Researcher: The target is the TonB-dependent receptor plug domain-containing protein from Hymenobacter sp. APR13, possibly just one domain of it: MGPRQAPGTIQLSQDLVLLANQTIAVRDLKSIVVTSDQYAGAVRGRGVSSGAGNIVLTYKSAAREAAFPVVIQSAQELQLLRDLSAYWRSQQVTALVMD

The starting binder is a nanobody, numbered sequentially like the target: QVQLQESGGGLVQAGGSLRLSCAASGTLYRIILMGWYRQAPGKERELVASIIGGVITNYADSVKGRFTISRDNAKNTVYLQMNSLKPEDTAVYYCAVADKNRRNIYEVYDYWGQGTQVTVSS

A model of the two together, with the target as the first chain:
């Protein structure tokens, strides 16, 4: 267990979903869906987006799901996530970012 | 608090169809995940189908091609259309939801329905 067990401590790569207390291999996943309120500080009409959302995972080997809260901190992070999502789709993983 | 109301269960002959509905009431900020689980006697509860963000669907292998999950976002209602039913589909079916504000890292769903019985006779 690391000191970053709280929500929002999630790192994503082409091959891994890194959480504060566990690592999930993308090769084990059927789908990865990220929802969010855009990114923190984004202007939206007369308000400001929180960047808050969830990453929802489903697994290949069983009809199981996992979901973890996330906060997307910037436009750059959101774009990197969209690029990563495109990579996952190229690898036969259903992937979507909904902001 | 959120209340979930399942409906549409019952007795049906093999090969038949049923449509389950689950309406969510109460103050939800935004539902991000809705799903159907089932539990047959002596078995563990298993995921049947889920819909993520109102768009992305996931199905257990045993129901693919026969069951369809859908959502009416305006009514916060999820449906499970169950076609070509088999005796092994006999179970209590439970609706579950997670909203956008969930912060629990141990539980996927925040709220569960009471369940509705589906019985498929041969």
């Amino acid at each position: 267990m690391g000191p970053r067990q709280a929500p929002g401590t999630i790192q994503l790569s082409q091959d891994l979903v890194l959480l504060a207390n566990q690592t999930i291999a993308v090769r084990d996943l059927k789908s990865i869906v990220v929802t969010s309120d855009q990114y923190a500080g984004a202007v939206r009409g007369r308000g400001v987006s929180s960047g808050a959302g969830n990453i929802v995972l489903t697994y290949k080997s069983a009809a199981r799901e996992a979901a973890f809260p996330v906060v997307i901190q910037s436009a750059q992070e959101l774009q990197l996530l969209r690029d990563l999502s495109a990579y996952w789709r190229s690898q036969q993983v259903t992937a979507l970012v909904m902001d | 608090q959120v209340q979930l109301q399942e409906s549409g269960g019952g007795l049906v002959q093999a090969g038949g169809s049923l449509r389950l509905s689950c309406a969510a009431s109460g103050t939800l900020y935004r539902i991000i995940l809705m799903g159907w689980y089932r539990q047959a006697p002596g078995k563990e509860r298993e995921l049947v189908a889920s819909i993520i963000g109102g768009v992305i669907t996931n199905y257990a292998d045993s129901v693919k091609g026969r069951f369809t999950i859908s959502r009416d976002n305006a009514k916060n209602t999820v449906y499970l259309q169950m076609n070509s039913l088999k005796p092994e589909d006999t179970a209590v079916y439970y609706c579950a939801v997670a909203d956008k504000n969930r912060r629990n890292i141990y539980e996927v769903y925040d709220y569960w329905g009471q369940g509705t019985q589906v019985t498929v006779s041969s």

How does it sit?

Modeller: Every structure and binding outcome here is computed, not measured. The nanobody lies against the target's strands. Its Y37, S50 and Y109 hydrogen-bond to target E65, while L33, I52 and I56 cover a hydrophobic patch including target V33, V56 and L96. CDR3 reaches target N54 and P69.

Researcher: Start with L33I/N58Y. Binder L33 rests on target V56, while N58 hydrogen-bonds to target K30 and touches T58. Is the effect on affinity enhancing, neutral or detrimental?

Modeller: Strongly detrimental, by prediction. No reliable binding arrangement emerges, so contacts cannot show which mutation is responsible.

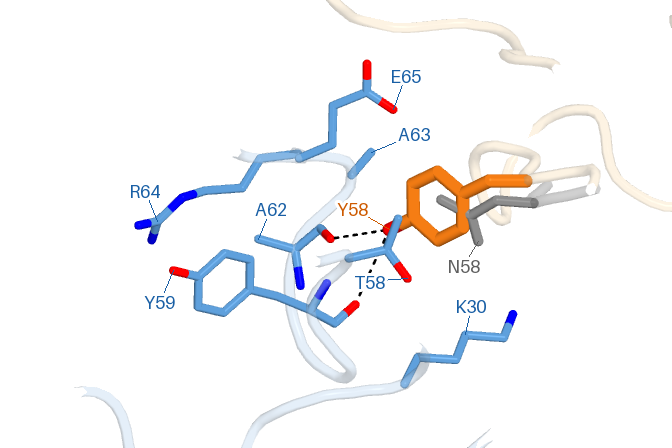
N58Y near target K30, T58 and E65, with the old side chain gray, the new one orange and target residues blue. Here and below, any dashes link polar atoms that lie close in one sampled model; the description keeps to bonds found in a majority of the models.

Researcher: N58Y/R102T pairs that tyrosine with a change at R102, which hydrogen-bonds to target N54 and the A67 backbone. Does it raise binding?

Modeller: No, predicted binding falls steeply, again without a dependable structure. The shared tyrosine may be too bulky, but it never appears alone.

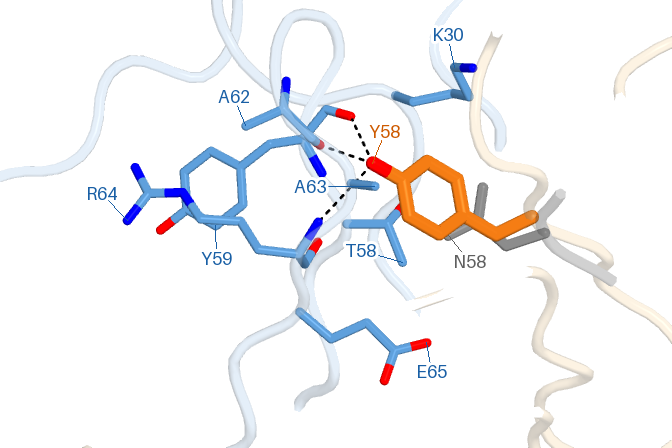
N58Y beside target K30, T58 and A63.

Researcher: In A98R/I105P, binder A98 has no consistent contact and I105 rests on target P69. Better or worse?

Modeller: Much better, as modelled, making this the best design so far. R98 hydrogen-bonds to target N54 and lies against A67, while P105 meets target P7 and P69. Binder R103 gains a bond to the target V70 backbone. Arginine plausibly spans a gap while proline steadies the loop. Both carry forward.

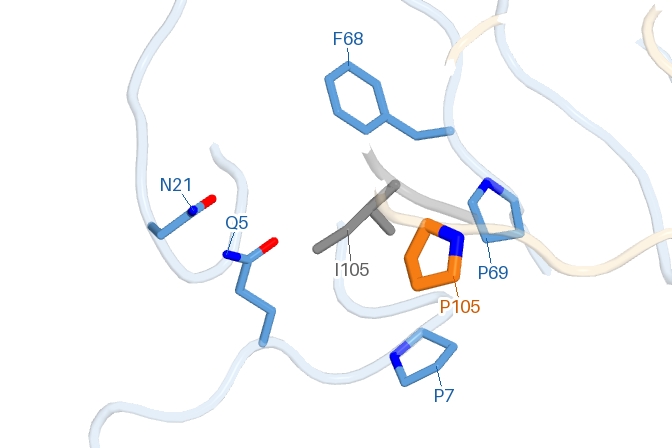
I105P with target P7 and P69.

Researcher: I56Y/V108P changes I56, on target T94 and L96, and V108, on target E65 and A66. How would you classify it?

Modeller: Detrimental, in the prediction. Y56 adds target V33 and P108 keeps valine's partners, but the binder shifts. R103 loses its bonds to the target backbone and P105 leaves target P69, which may outweigh the gains.

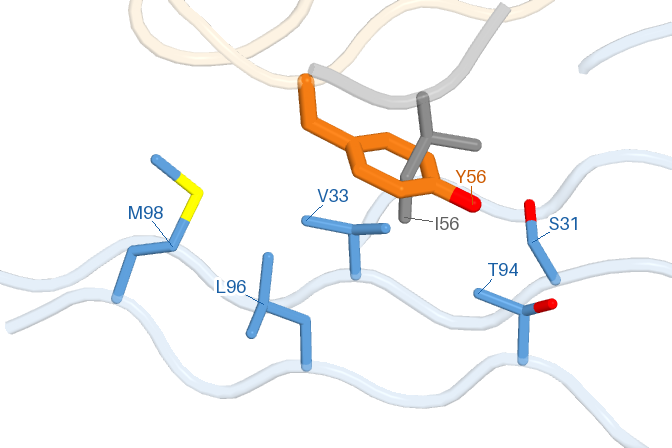
I56Y with target V33, T94 and L96.

Researcher: P105Y/V108H replaces the proline on target P7 and P69 and the valine on target E65 and A66. Does binding rise?

Modeller: It is expected to drop sharply, and the complex is uncertain. Two larger rings may crowd CDR3.

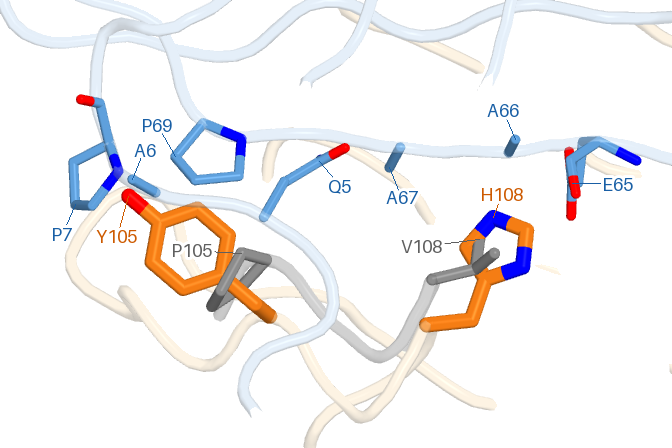
P105Y/V108H near target P7, E65, A66 and P69.

Researcher: What about K100R/V108L? K100 bonds through its backbone to target N54, and V108 sits on target E65 and A66. Better or worse?

Modeller: Worse, the model suggests. R100 adds contacts with target S36 and D37, and L108 reaches target A67, but Y109 stops packing against target E65. Leucine may displace its neighbour, though that is an inference.

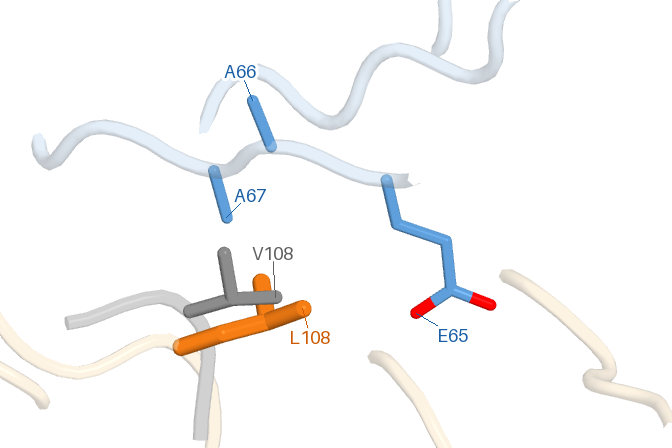
V108L with target E65, A66 and A67.

Researcher: E107W/V108R changes that valine again, along with E107, which only grazes target A67. Enhancing, neutral or detrimental?

Modeller: Predicted to be severely detrimental, with no trustworthy placement. Arginine could in principle pair with target E65, but these large side chains may not fit.

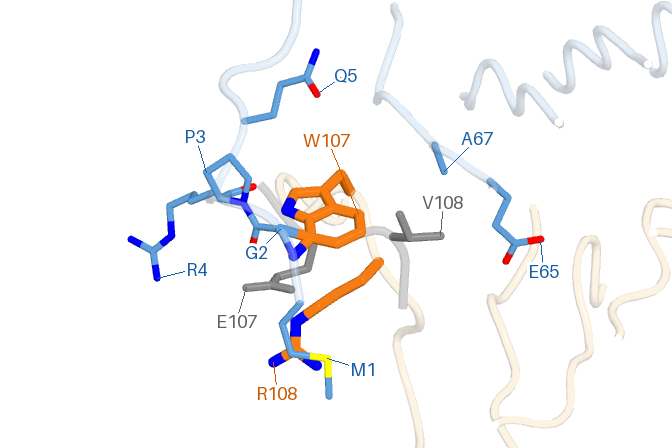
E107W/V108R near target R4, E65 and A67.

Researcher: In S50T/N104Q, binder S50 hydrogen-bonds to target E65 and N104 brushes target P69. Does this raise binding?

Modeller: It lowers computed binding greatly. Q104 stays peripheral, while T50 loses the hydrogen bond and binder L47 loses contact with target E65. Threonine's extra methyl may keep its hydroxyl from lining up.

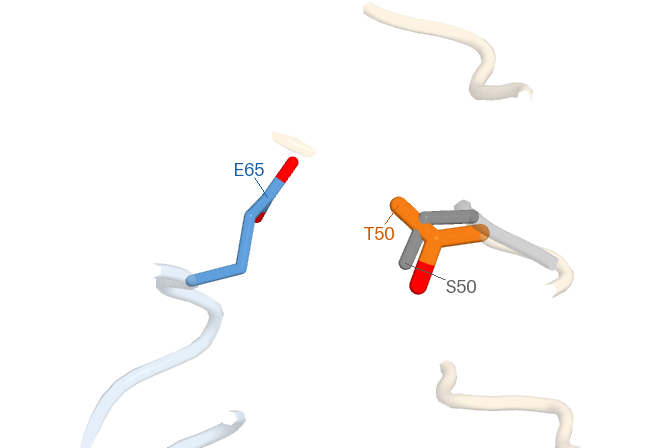
S50T beside target E65.

Researcher: Take R98P/R103L. R98 engages target N54 and A67, while R103 bonds to the target backbone at G53 and V70 and touches P69. Better or worse?

Modeller: Far worse, by prediction, with no settled complex. Neither replacement can make arginine's hydrogen bonds, and proline may also distort the base of CDR3.

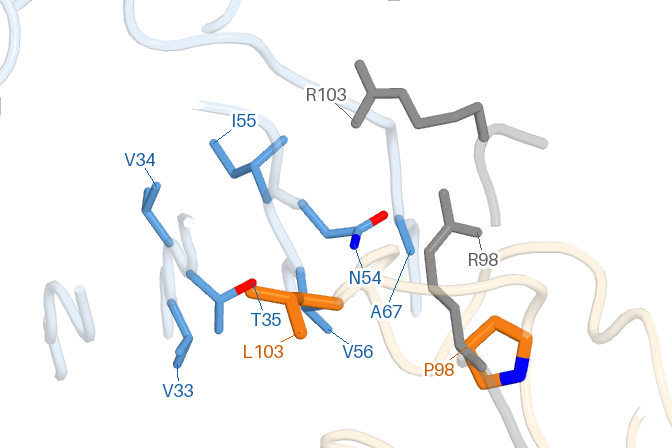
R98P/R103L laid onto the earlier design's pose, with target N54, V56 and A67.

Researcher: S50V/I56M alters the serine bonded to target E65 and the isoleucine on target T94 and L96. Which class is it?

Modeller: Heavily detrimental to modelled affinity, and the arrangement is unresolved. Valine offers the glutamate no hydroxyl, a plausible cost, though methionine may contribute.

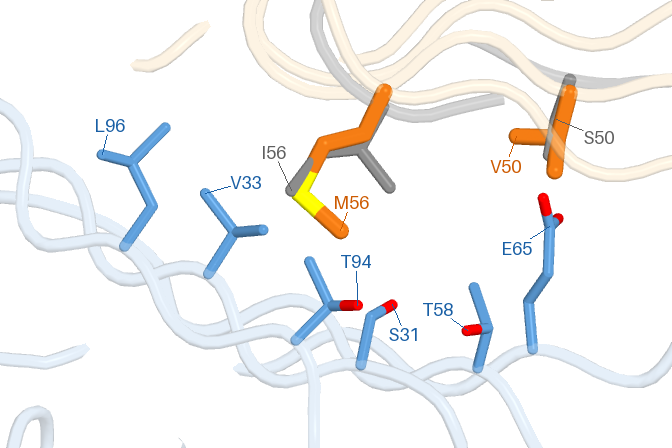
S50V/I56M laid onto the earlier design's pose, with target E65, T94 and L96.

Researcher: For I32K/I52T, binder I32 lies against target N54, and I52 against target V33 and V56. Does binding increase?

Modeller: No, a large decrease is predicted, without a credible structure. Putting charged and polar groups in place of isoleucines probably weakens the hydrophobic packing.

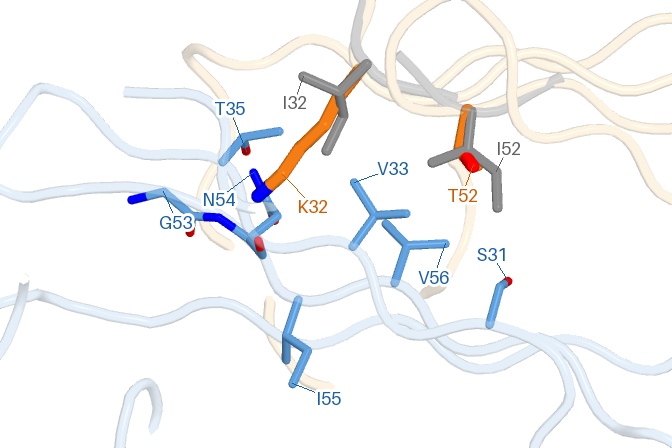
I32K/I52T laid onto the earlier design's pose, with target V33, N54 and V56.

Researcher: I52Y/N58S changes the same I52, plus N58, the partner of target K30 and T58. Would it bind better or worse?

Modeller: Much worse, the model expects, and it cannot place the binder reliably. Tyrosine may overfill the space over the valines, and serine may fall short of target K30.

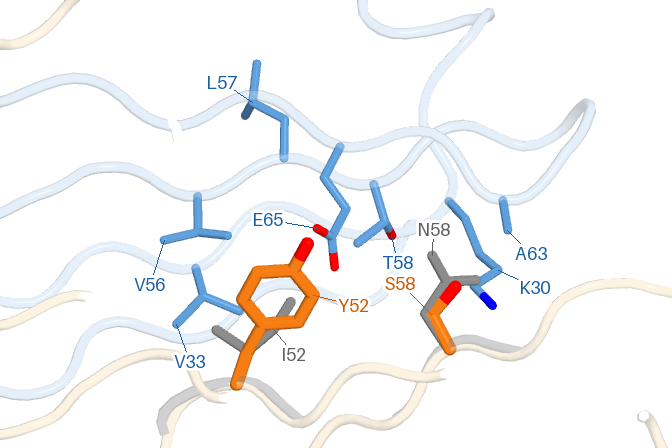
I52Y/N58S laid onto the earlier design's pose, with target K30, V33 and V56.

Researcher: I52L/R103L swaps the isoleucine on target V33 and V56 and the arginine at target G53, P69 and V70. Its effect?

Modeller: Strongly detrimental, as computed. L52 keeps both valines and L103 keeps target P69, but the bonds to the target backbone vanish, and I32 leaves target N54. Those losses, or leucine's different branching at 52, could be responsible.

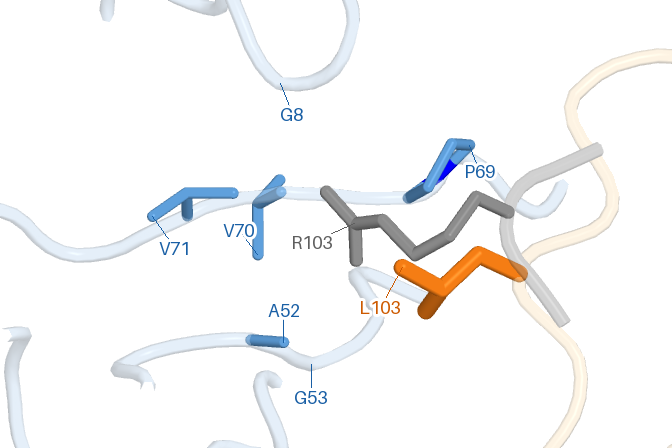
R103L with target G53, P69 and V70.

Researcher: R98A/K100S restores the original alanine and shortens K100. Both current residues bond to target N54. Does binding go up?

Modeller: It goes far down in the prediction. A98 has no lasting contact, and S100 merely skims target T35 and M98. The binder shifts, and although R102 and P105 now bond to target N54, I52 loses target V56 and I56 loses target L96. This fits an anchoring role for R98 without isolating it.

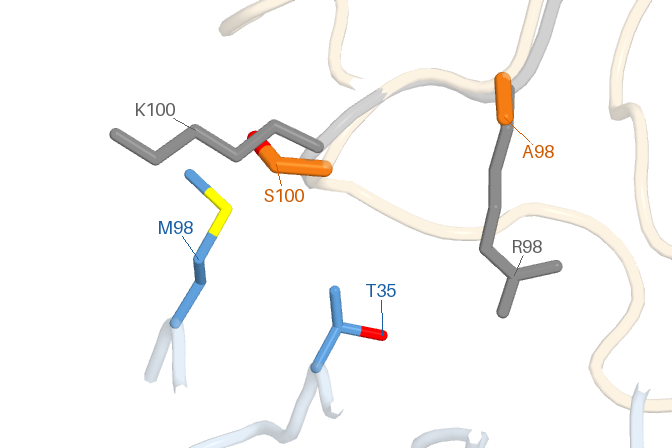
R98A/K100S near target T35 and M98, with the old binder laid onto the new pose.

Researcher: In S50A/D99A, S50 is the hydrogen-bond partner of target E65, and binder D99 hardly meets target N54. Better or worse?

Modeller: Predicted to be far worse. A50 cannot make that bond, Y109 no longer packs on target E65, and A99 remains marginal. Every step replacing S50 fares badly, which points to the serine, although each includes another mutation.

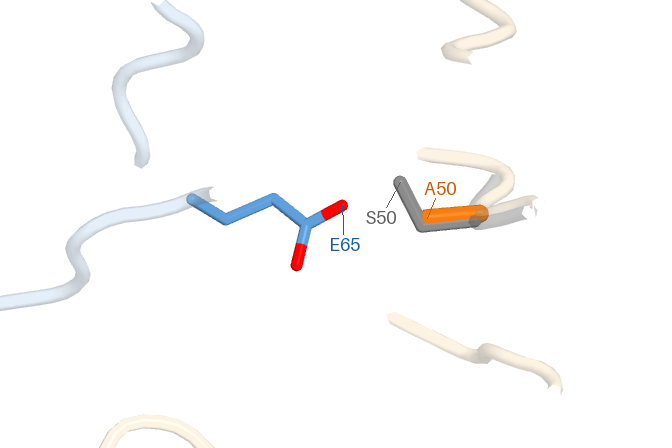
S50A beside target E65.

Researcher: K100N/R103F changes K100, whose backbone bonds to target N54, and R103, which contacts target G53, P69 and V70. How does it classify?

Modeller: Enhancing, by prediction, and it becomes the best design so far. N100 keeps the backbone bond and adds hydrogen bonds to target T35, N54 and the A52 backbone. F103 lies against target P7 and P69, and binder R30 gains a bond to the target S36 backbone. The short amide seems to suit this polar spot, and aromatic rings often stack well on prolines. Evidently R103's bonds can be traded away. Both mutations stay.

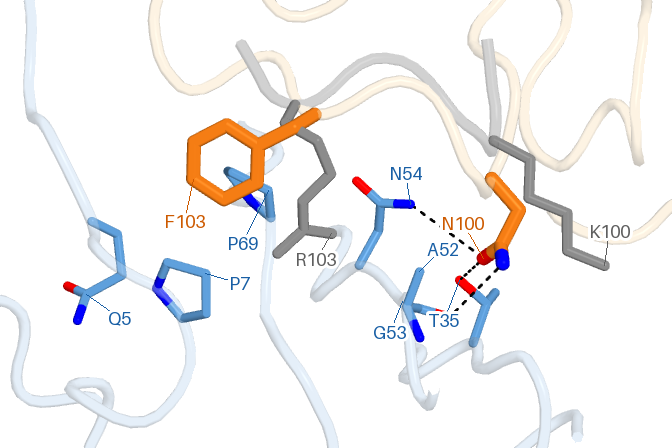
K100N/R103F with target P7, T35, A52, N54 and P69.

Researcher: Consider Y29L/N58I. Y29 hydrogen-bonds to target D37 and R44, and N58 to target K30. Does it raise binding?

Modeller: No, modelled binding declines. L29 has no stable contact, and I58 packs against target T58, A63 and E65 but loses the bond to K30. The added packing apparently cannot replace the polar links.

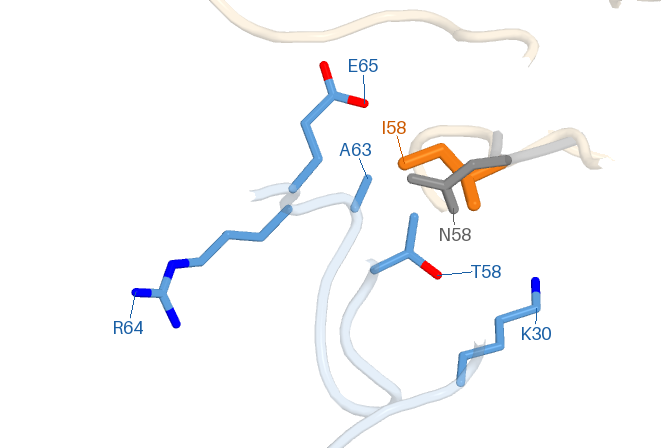
N58I with target K30, T58, A63 and E65.

Researcher: In F103L/N104L, F103 sits on target P7 and P69, and N104 only brushes P69. Better or worse?

Modeller: Worse, as predicted. L103 makes just glancing contact with target A6 and P69, and L104 stays at the edge. Leucine probably lacks the broad, flat face that covered both prolines.

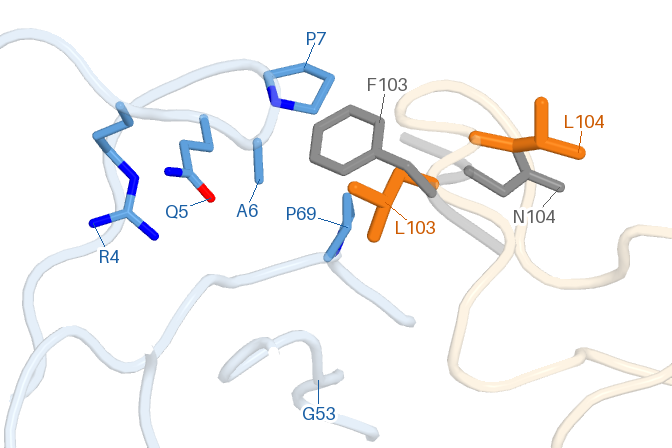
F103L/N104L near target A6, P7 and P69.

Researcher: Which design is best overall?

Modeller: The one carrying A98R/K100N/R103F/I105P, predicted to bind far better than the start, with a confidently modelled interface: QVQLQESGGGLVQAGGSLRLSCAASGTLYRIILMGWYRQAPGKERELVASIIGGVITNYADSVKGRFTISRDNAKNTVYLQMNSLKPEDTAVYYCAVRDNNRFNPYEVYDYWGQGTQVTVSS

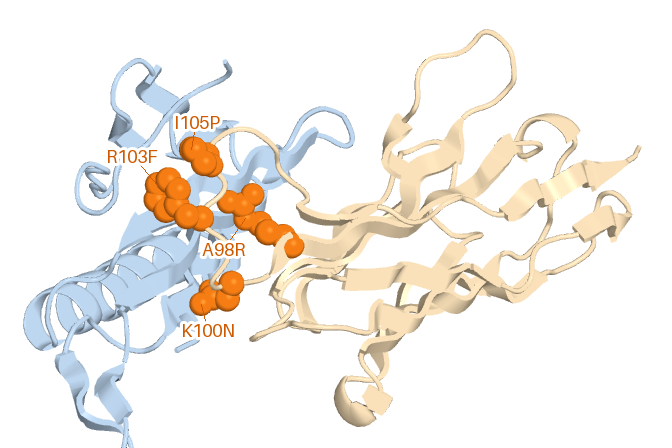
The final complex, with the target pale blue, the binder pale orange and side chains that differ from the start as orange spheres.

Researcher: What does this target want from a binder?

Modeller: The predictions favor hydroxyls from binder Y37, S50 and Y109 around target E65, with a compact V108 alongside. They favor hydrogen-bonding side chains at target N54, supplied by R98 and N100, and at the edges, where Y29 meets target D37 and R44 and N58 meets target K30. Aliphatic L33, I52 and I56 suit the patch around target V33, V56 and L96, while the rings of F103 and P105 suit the proline surface around target P69.

Since all mutations come in pairs, individual roles remain inferences. Still, the predictions argue against replacing S50 or I52, enlarging position 108, or giving up the hydrogen bonds at 29, 58 and 98.